# A nanobody interface with an abalone WSC domain protein

## The starting design

The starting design was a 122-residue nanobody set mainly against the loops of its target, the WSC domain-containing protein ARB_07867-like from *Haliotis rufescens*, or possibly one domain of it. All structures and binding effects described here were computed, and none was measured.

Target sequence: MGCYPDDPNRMLKDFREESDVMTREWCLVKCREGNYTFAGLEHYTHCFCGDSYVESVYPKKAESECNTPCTGNPQQMCGGVWRLSVFICR

Starting nanobody: QVQLQESGGGLVQAGGSLRLSCAASGTLSGLILRGWYRQAPGKERELVAGIFSSGRLGYADSVKGRFTISRDNAKNTVYLQMNSLKPEDTAVYYCAVLKYRPGSIYGGEFYWGQGTQVTVSS

Here is the predicted structure of the unmutated complex.
Amino acid sequence: MGCYPDDPNRMLKDFREESDVMTREWCLVKCREGNYTFAGLEHYTHCFCGDSYVESVYPKKAESECNTPCTGNPQQMCGGVWRLSVFICR
Amino acid sequence: QVQLQESGGGLVQAGGSLRLSCAASGTLSGLILRGWYRQAPGKERELVAGIFSSGRLGYADSVKGRFTISRDNAKNTVYLQMNSLKPEDTAVYYCAVLKYRPGSIYGGEFYWGQGTQVTVSS
């Protein structure tokens, strides 16, 4: 889905977890296991899940703003500073 | 920038041990993580063990209890002790530094060593 802004209220509110070895696949698996619609990766090591978000509060940003690599796989981006790399879990 | 030199790889029988060393030169300002990644043929590079700037240690699940990362700050060197080695550990092991990009505090950039081959025979 692309790169999205985040804030202290969270774009994706329903689940969060950190992994020292974060990958896109790890976060997608976590969010699918919880039956969530969206997975979002943030700032090297964070995974968020949610079923919905408020589009007017969280408009899409340029992909270049998601510029923090995933610690578990250097070829993947795990969002950025207050930025989510968002995926559909289905 | 950052220059990384690995040593200690080689061929070992399953159940054996190896110790990898990585000396760094250059500046480590803006450090996020330093440690080891590995890449087996046909696979993407994956984190094996790392030391975060907070001092927290991170390990891949597949190596927990068998591998230990440590450091010697006086020598600017990071070590990976690899025990109970398995054929599945066979890969090129890369020393890595992840730090903020020069001139930016928002993005991260990896710096890599040349890689050292570890081969574990059954």

With each chain numbered sequentially, CDR1 and CDR3 met the target around Tyr44 and Asn67 to Pro74, while CDR2's Arg56 formed salt bridges with target Glu18 and Asp20. The framework also took part, its Tyr37, Glu44 and Leu47 hydrogen-bonding to target Thr71, Asn73 and Gly72, respectively. Each variant was compared with the template, the best design up to that point.

## CDR3 and CDR2 against the target's loops

The first variant had arginine in place of CDR3's Phe110, which lay against target Pro69 and Pro74. The predicted binding outcome, relative to the template, was a large loss. The complex could not be modelled reliably, probably because a flexible, charged side chain suits proline rings less well than an aromatic face does.

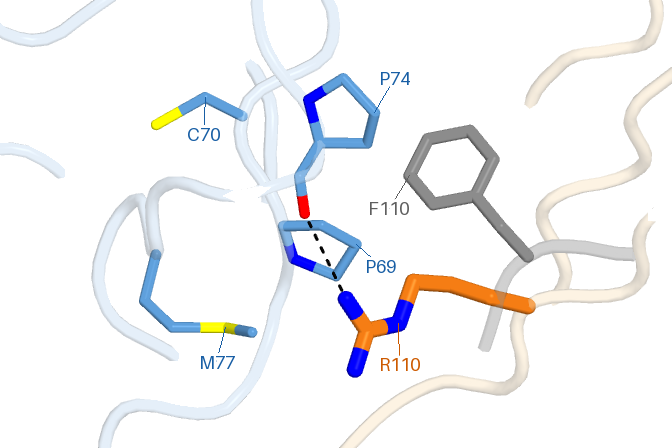
Arginine (orange) in place of Phe110 (gray), with target Pro69, Cys70, Pro74 and Met77 (blue). Dashes in these pictures mark polar contacts in a single prediction; the text goes by what most predictions agree on, which may be fewer bonds.

Serines were next put in place of CDR3's Gly103, which had no steady target contact, and Gly107, which grazed target Tyr44 and Asn67. What these edits did was sharply reduce predicted binding. No dependable pose emerged; the loop may need glycine's backbone freedom at one of these sites.

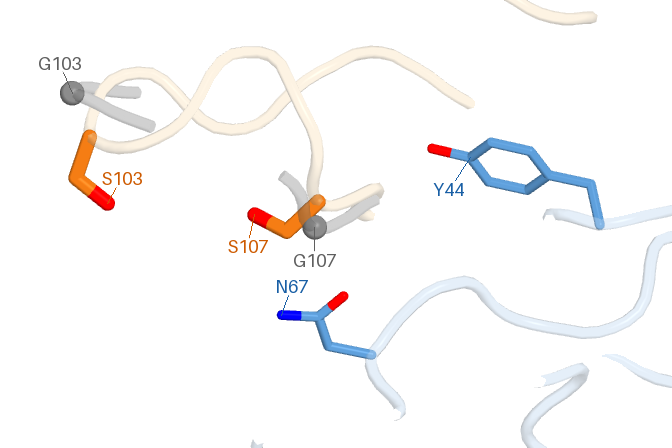
Serines in place of Gly103 and Gly107, with target Tyr44 and Asn67.

Another variant had tryptophan in place of CDR2's Leu57, which brushed target Asp20, and asparagine in place of CDR3's Gly108, whose backbone hydrogen-bonded to that of target Asn67. Following these edits, the complex showed greatly impaired predicted binding. Its arrangement was uncertain, and either larger side chain could have crowded the interface.

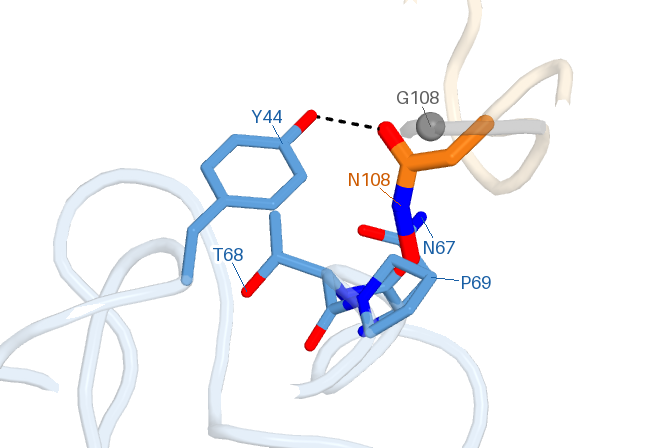
Asparagine in place of Gly108, with target Tyr44, Asn67, Thr68 and Pro69.

Tyrosine in place of CDR2's Gly58, at the edge of target Asp20, was combined with serine in place of CDR3's Tyr106, which rested on target Val81. The predicted outcome was essentially a wash. Tyr58 settled against target Asp20 and Val21, and Ser106 still reached Val81. However, binder Leu33 and Leu47 lost their packing with target Thr71, and Leu47 its backbone bond to Gly72, so gains and losses may have cancelled.

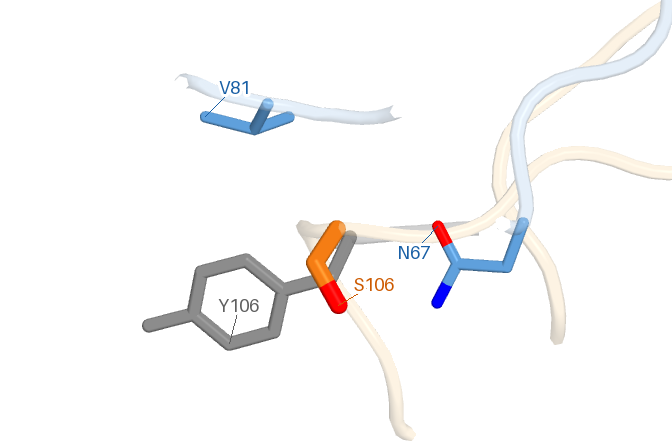
Serine in place of Tyr106, with target Asn67 and Val81.

Tryptophan in place of binder Leu57, beside target Asp20, was then paired with aspartate in place of CDR3's Leu98, which nestled against target Tyr44 and Pro69. The pair cut predicted binding severely, leaving no trustworthy pose. Burying a charge against those rings would be costly, although the tryptophan could also have been responsible.

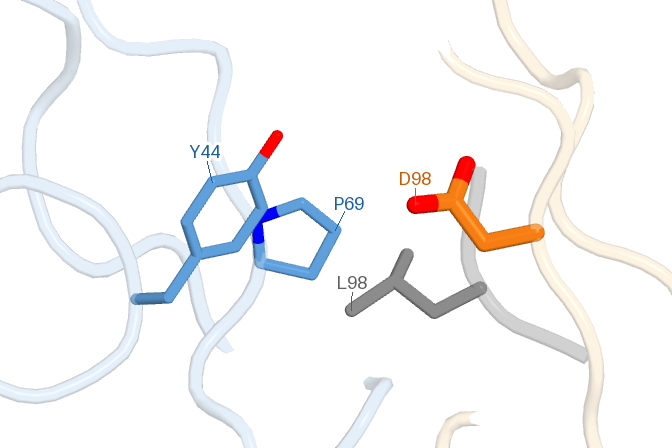
Aspartate in place of Leu98, with target Tyr44 and Pro69, the variant laid onto the earlier design's pose.

Methionine in place of binder Leu98 altered the same contact with target Tyr44 and Pro69. Following this edit, predicted binding was much weaker. Met98 kept both partners, binder Leu47 gained packing with target Gly72, and the backbone of binder Gly108 bonded to target Tyr44, while binder Leu33 left target Thr71. These shifts did not readily explain the loss, but leucine's branched shape may have mattered beyond its hydrophobicity.

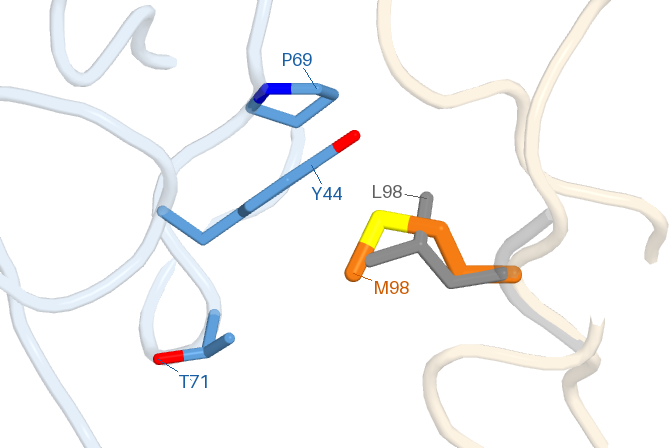
Methionine in place of Leu98, with target Tyr44, Pro69 and Thr71.

## CDR1 beside the target's Tyr44

In CDR1, leucine was put in place of Ile32, which leaned on target Tyr44. The predicted outcome against the template was a loss. Leu32 retained that contact and binder Tyr100 joined it, but binder Leu33 and Phe52 parted from target Thr71 and Thr45, respectively. Moving the side chain's branch point may have unsettled the neighbouring packing.

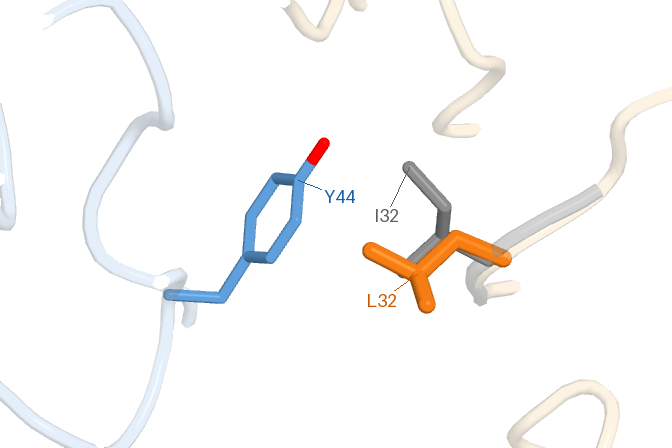
Leucine in place of Ile32, with target Tyr44.

Asparagine was then put in place of CDR1's Gly30, which made no lasting contact with the target. What this edit did was boost predicted binding, and the variant became the template. Asn30 made no lasting contact either, so any explanation is indirect, perhaps a steadier CDR1 conformation.

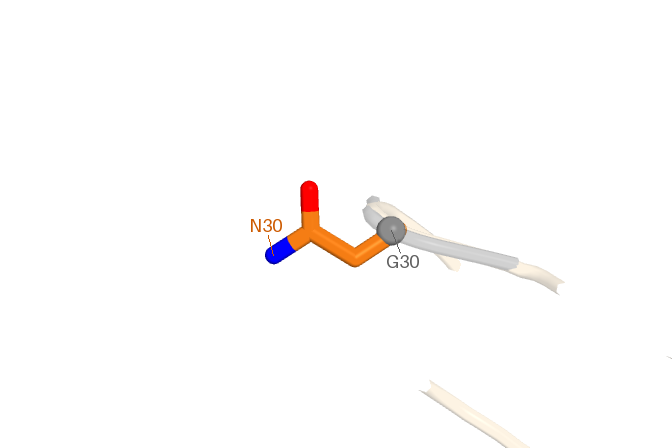
Asparagine in place of Gly30, with no target residue close enough to be drawn.

The next variant had glycine in place of binder Ile32, against target Tyr44, and glutamine in place of binder Leu33, now only skimming target Thr71. Following these edits, predicted binding was badly impaired. The nanobody could not be placed with confidence, plausibly because CDR1 had given up its hydrophobic surface.

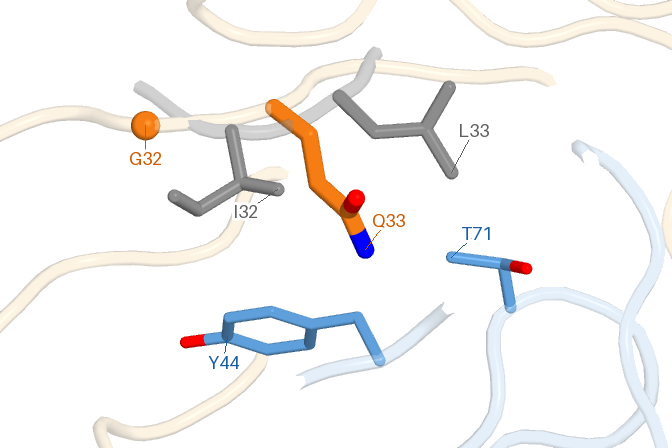
Glycine in place of Ile32 and glutamine in place of Leu33, with target Tyr44 and Thr71.

## CDR3 and CDR2, from the prolines to Asp20

Aspartate was put in place of binder Phe110, the partner of target Pro69 and Pro74. The predicted outcome was a heavy loss, with no reliable pose. Both charges had now fared poorly here, suggesting that the prolines need a nonpolar cover.

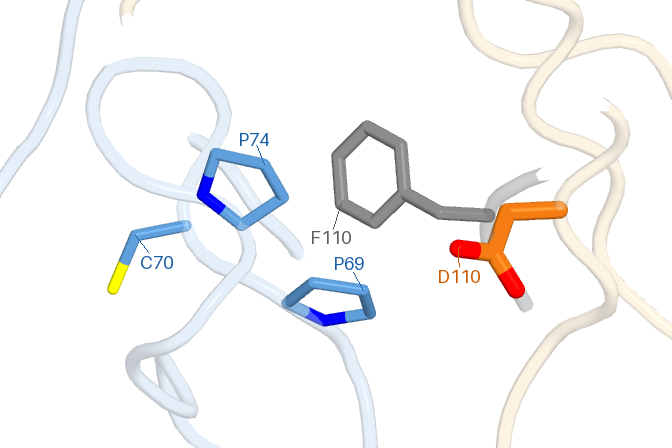
Aspartate in place of Phe110, with target Pro69, Cys70 and Pro74.

Within CDR3, phenylalanine in place of Tyr100 came with asparagine in place of Ile105; the old residues had lightly touched target Tyr44 and Asn67, respectively. Together the edits raised predicted binding, and both were carried into the template. Phe100 still grazed Tyr44 and Asn105 had no steady contact, but binder Tyr106 gained a hydrogen bond to target Tyr44 and packing against Thr68. The loop may have seated better, although neither edit could be credited alone.

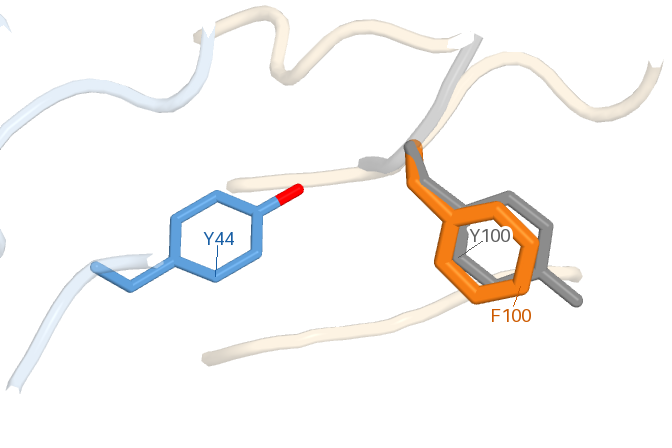
Phenylalanine in place of Tyr100, with target Tyr44.

Glycine was next put in place of binder Tyr106, which hydrogen-bonded to target Tyr44 and, through its backbone, Asn67, and rested on Thr68 and Val81. With it came alanine in place of binder Gly107, which brushed target Tyr44 and Asn67. Following these edits, predicted binding was about unchanged, and the template was retained. Gly106 only skimmed the tyrosine's former partners, while Ala107 pressed against target Asn67 and binder Leu98 regained target Pro69, possibly compensating for the missing ring.

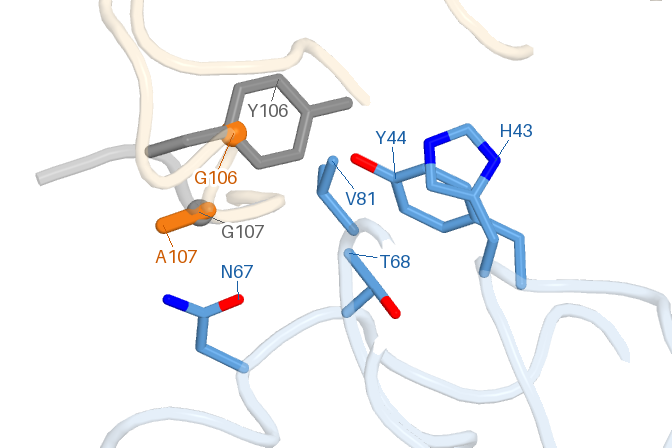
Glycine in place of Tyr106 and alanine in place of Gly107, with target His43, Tyr44, Asn67, Thr68 and Val81.

Lysine in place of binder Gly58, bordering target Asp20, accompanied valine in place of binder Phe100, bordering target Tyr44. The predicted outcome was a large loss, and the pose was unresolved. Since a variant with tyrosine at 58 had been tolerated, bulk there seemed a less likely cause than the new charge or the loss of the ring at 100.

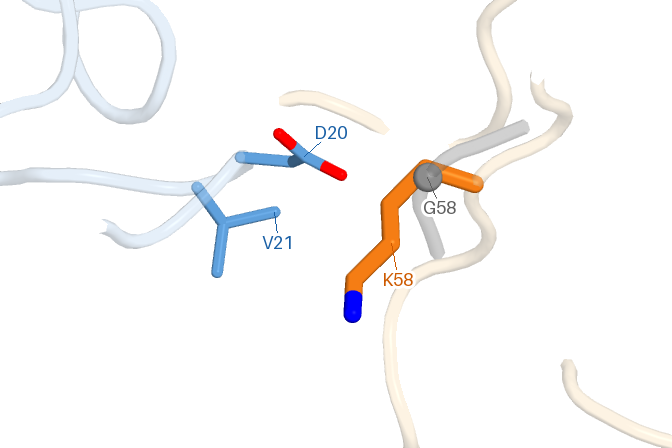
Lysine in place of Gly58, with target Asp20 and Val21.

Aspartate was then put in place of binder Gly108, the backbone partner of target Asn67. This edit greatly reduced predicted binding, and no convincing complex was obtained. As may have happened with asparagine, a side chain probably obstructed the close approach of the two backbones.

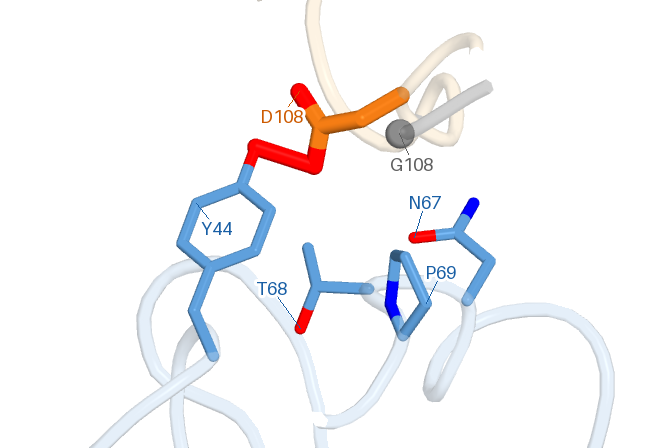
Aspartate in place of Gly108, with target Tyr44, Asn67, Thr68 and Pro69.

Tyrosine in place of binder Leu98, which lay against target Tyr44, was combined with isoleucine in place of binder Phe100, which grazed the same ring. Following these edits, predicted binding fell steeply, with no dependable pose. Tyrosine may have fitted the leucine's site poorly, or position 100 may need an aromatic residue.

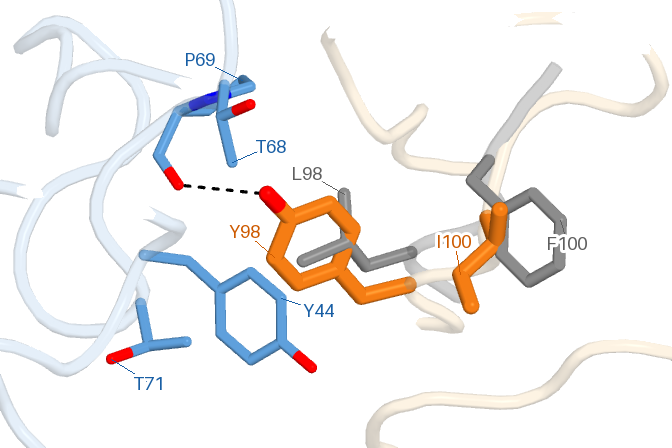
Tyrosine in place of Leu98 and isoleucine in place of Phe100, with target Tyr44, Thr68, Pro69 and Thr71.

In CDR2, threonine was put in place of Phe52, which spanned target Asp20, Thr45 and Thr71. The predicted outcome was a large loss. Thr52 only brushed Asp20, binder Arg56 lost its packing there, and binder Tyr106 lost its hydrogen bonds to target Tyr44 and Asn67, although binder Leu98 regained target Pro69. The small side chain apparently could not bridge this surface, loosening the fit as far away as CDR3.

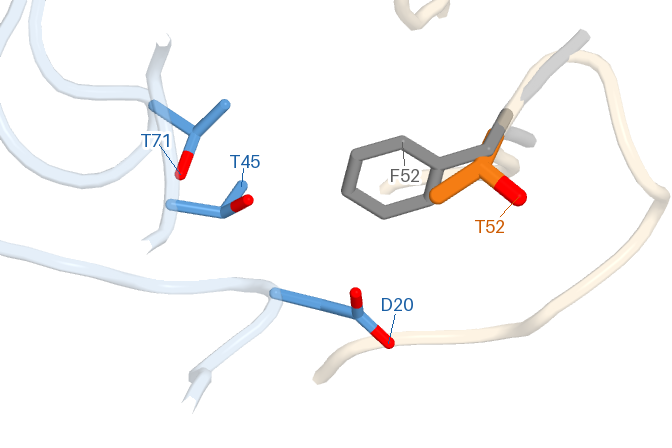
Threonine in place of Phe52, with target Asp20, Thr45 and Thr71.

## The resulting interface

The best design overall carried asparagine in place of Gly30, phenylalanine in place of Tyr100 and asparagine in place of Ile105. It was predicted to bind far better than the start, through a confidently modelled interface.

Final nanobody: QVQLQESGGGLVQAGGSLRLSCAASGTLSNLILRGWYRQAPGKERELVAGIFSSGRLGYADSVKGRFTISRDNAKNTVYLQMNSLKPEDTAVYYCAVLKFRPGSNYGGEFYWGQGTQVTVSS

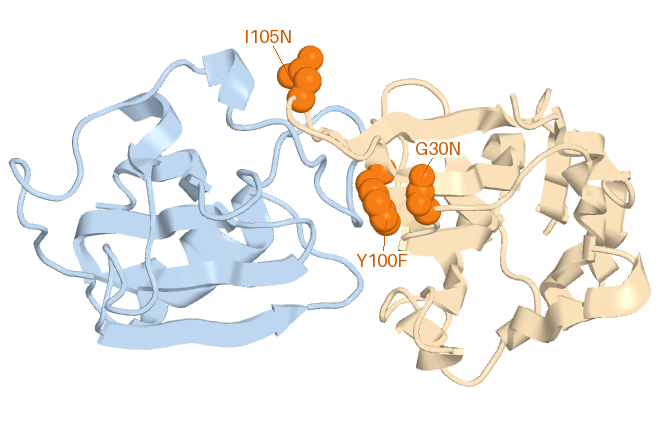
The whole final complex, with the target pale blue, the binder pale orange and the side chains that differ from the start as orange spheres.

Against this target, the predictions favored closely fitted nonpolar side chains on the binder: Phe110 over target Pro69 and Pro74, Phe52 across Asp20, Thr45 and Thr71, and Ile32 and Leu98 against Tyr44. They also favored glycine at binder position 108, beside the backbone of target Asn67. The binder's Arg56 salt bridges and its framework contacts along target Thr71 to Gln75 were present in the best design, but those residues were never edited.

The predicted gains came from the binder's periphery, with Asn30 alone and with Phe100 and Asn105 together, while position 106 accepted small residues in paired edits. The predictions argued against charge at binder positions 108 and 110, a small polar residue at 52, and even conservative replacements at 32 and 98. Less certainly, since other edits accompanied them, they disfavored tryptophan at 57 and aliphatic residues at 100.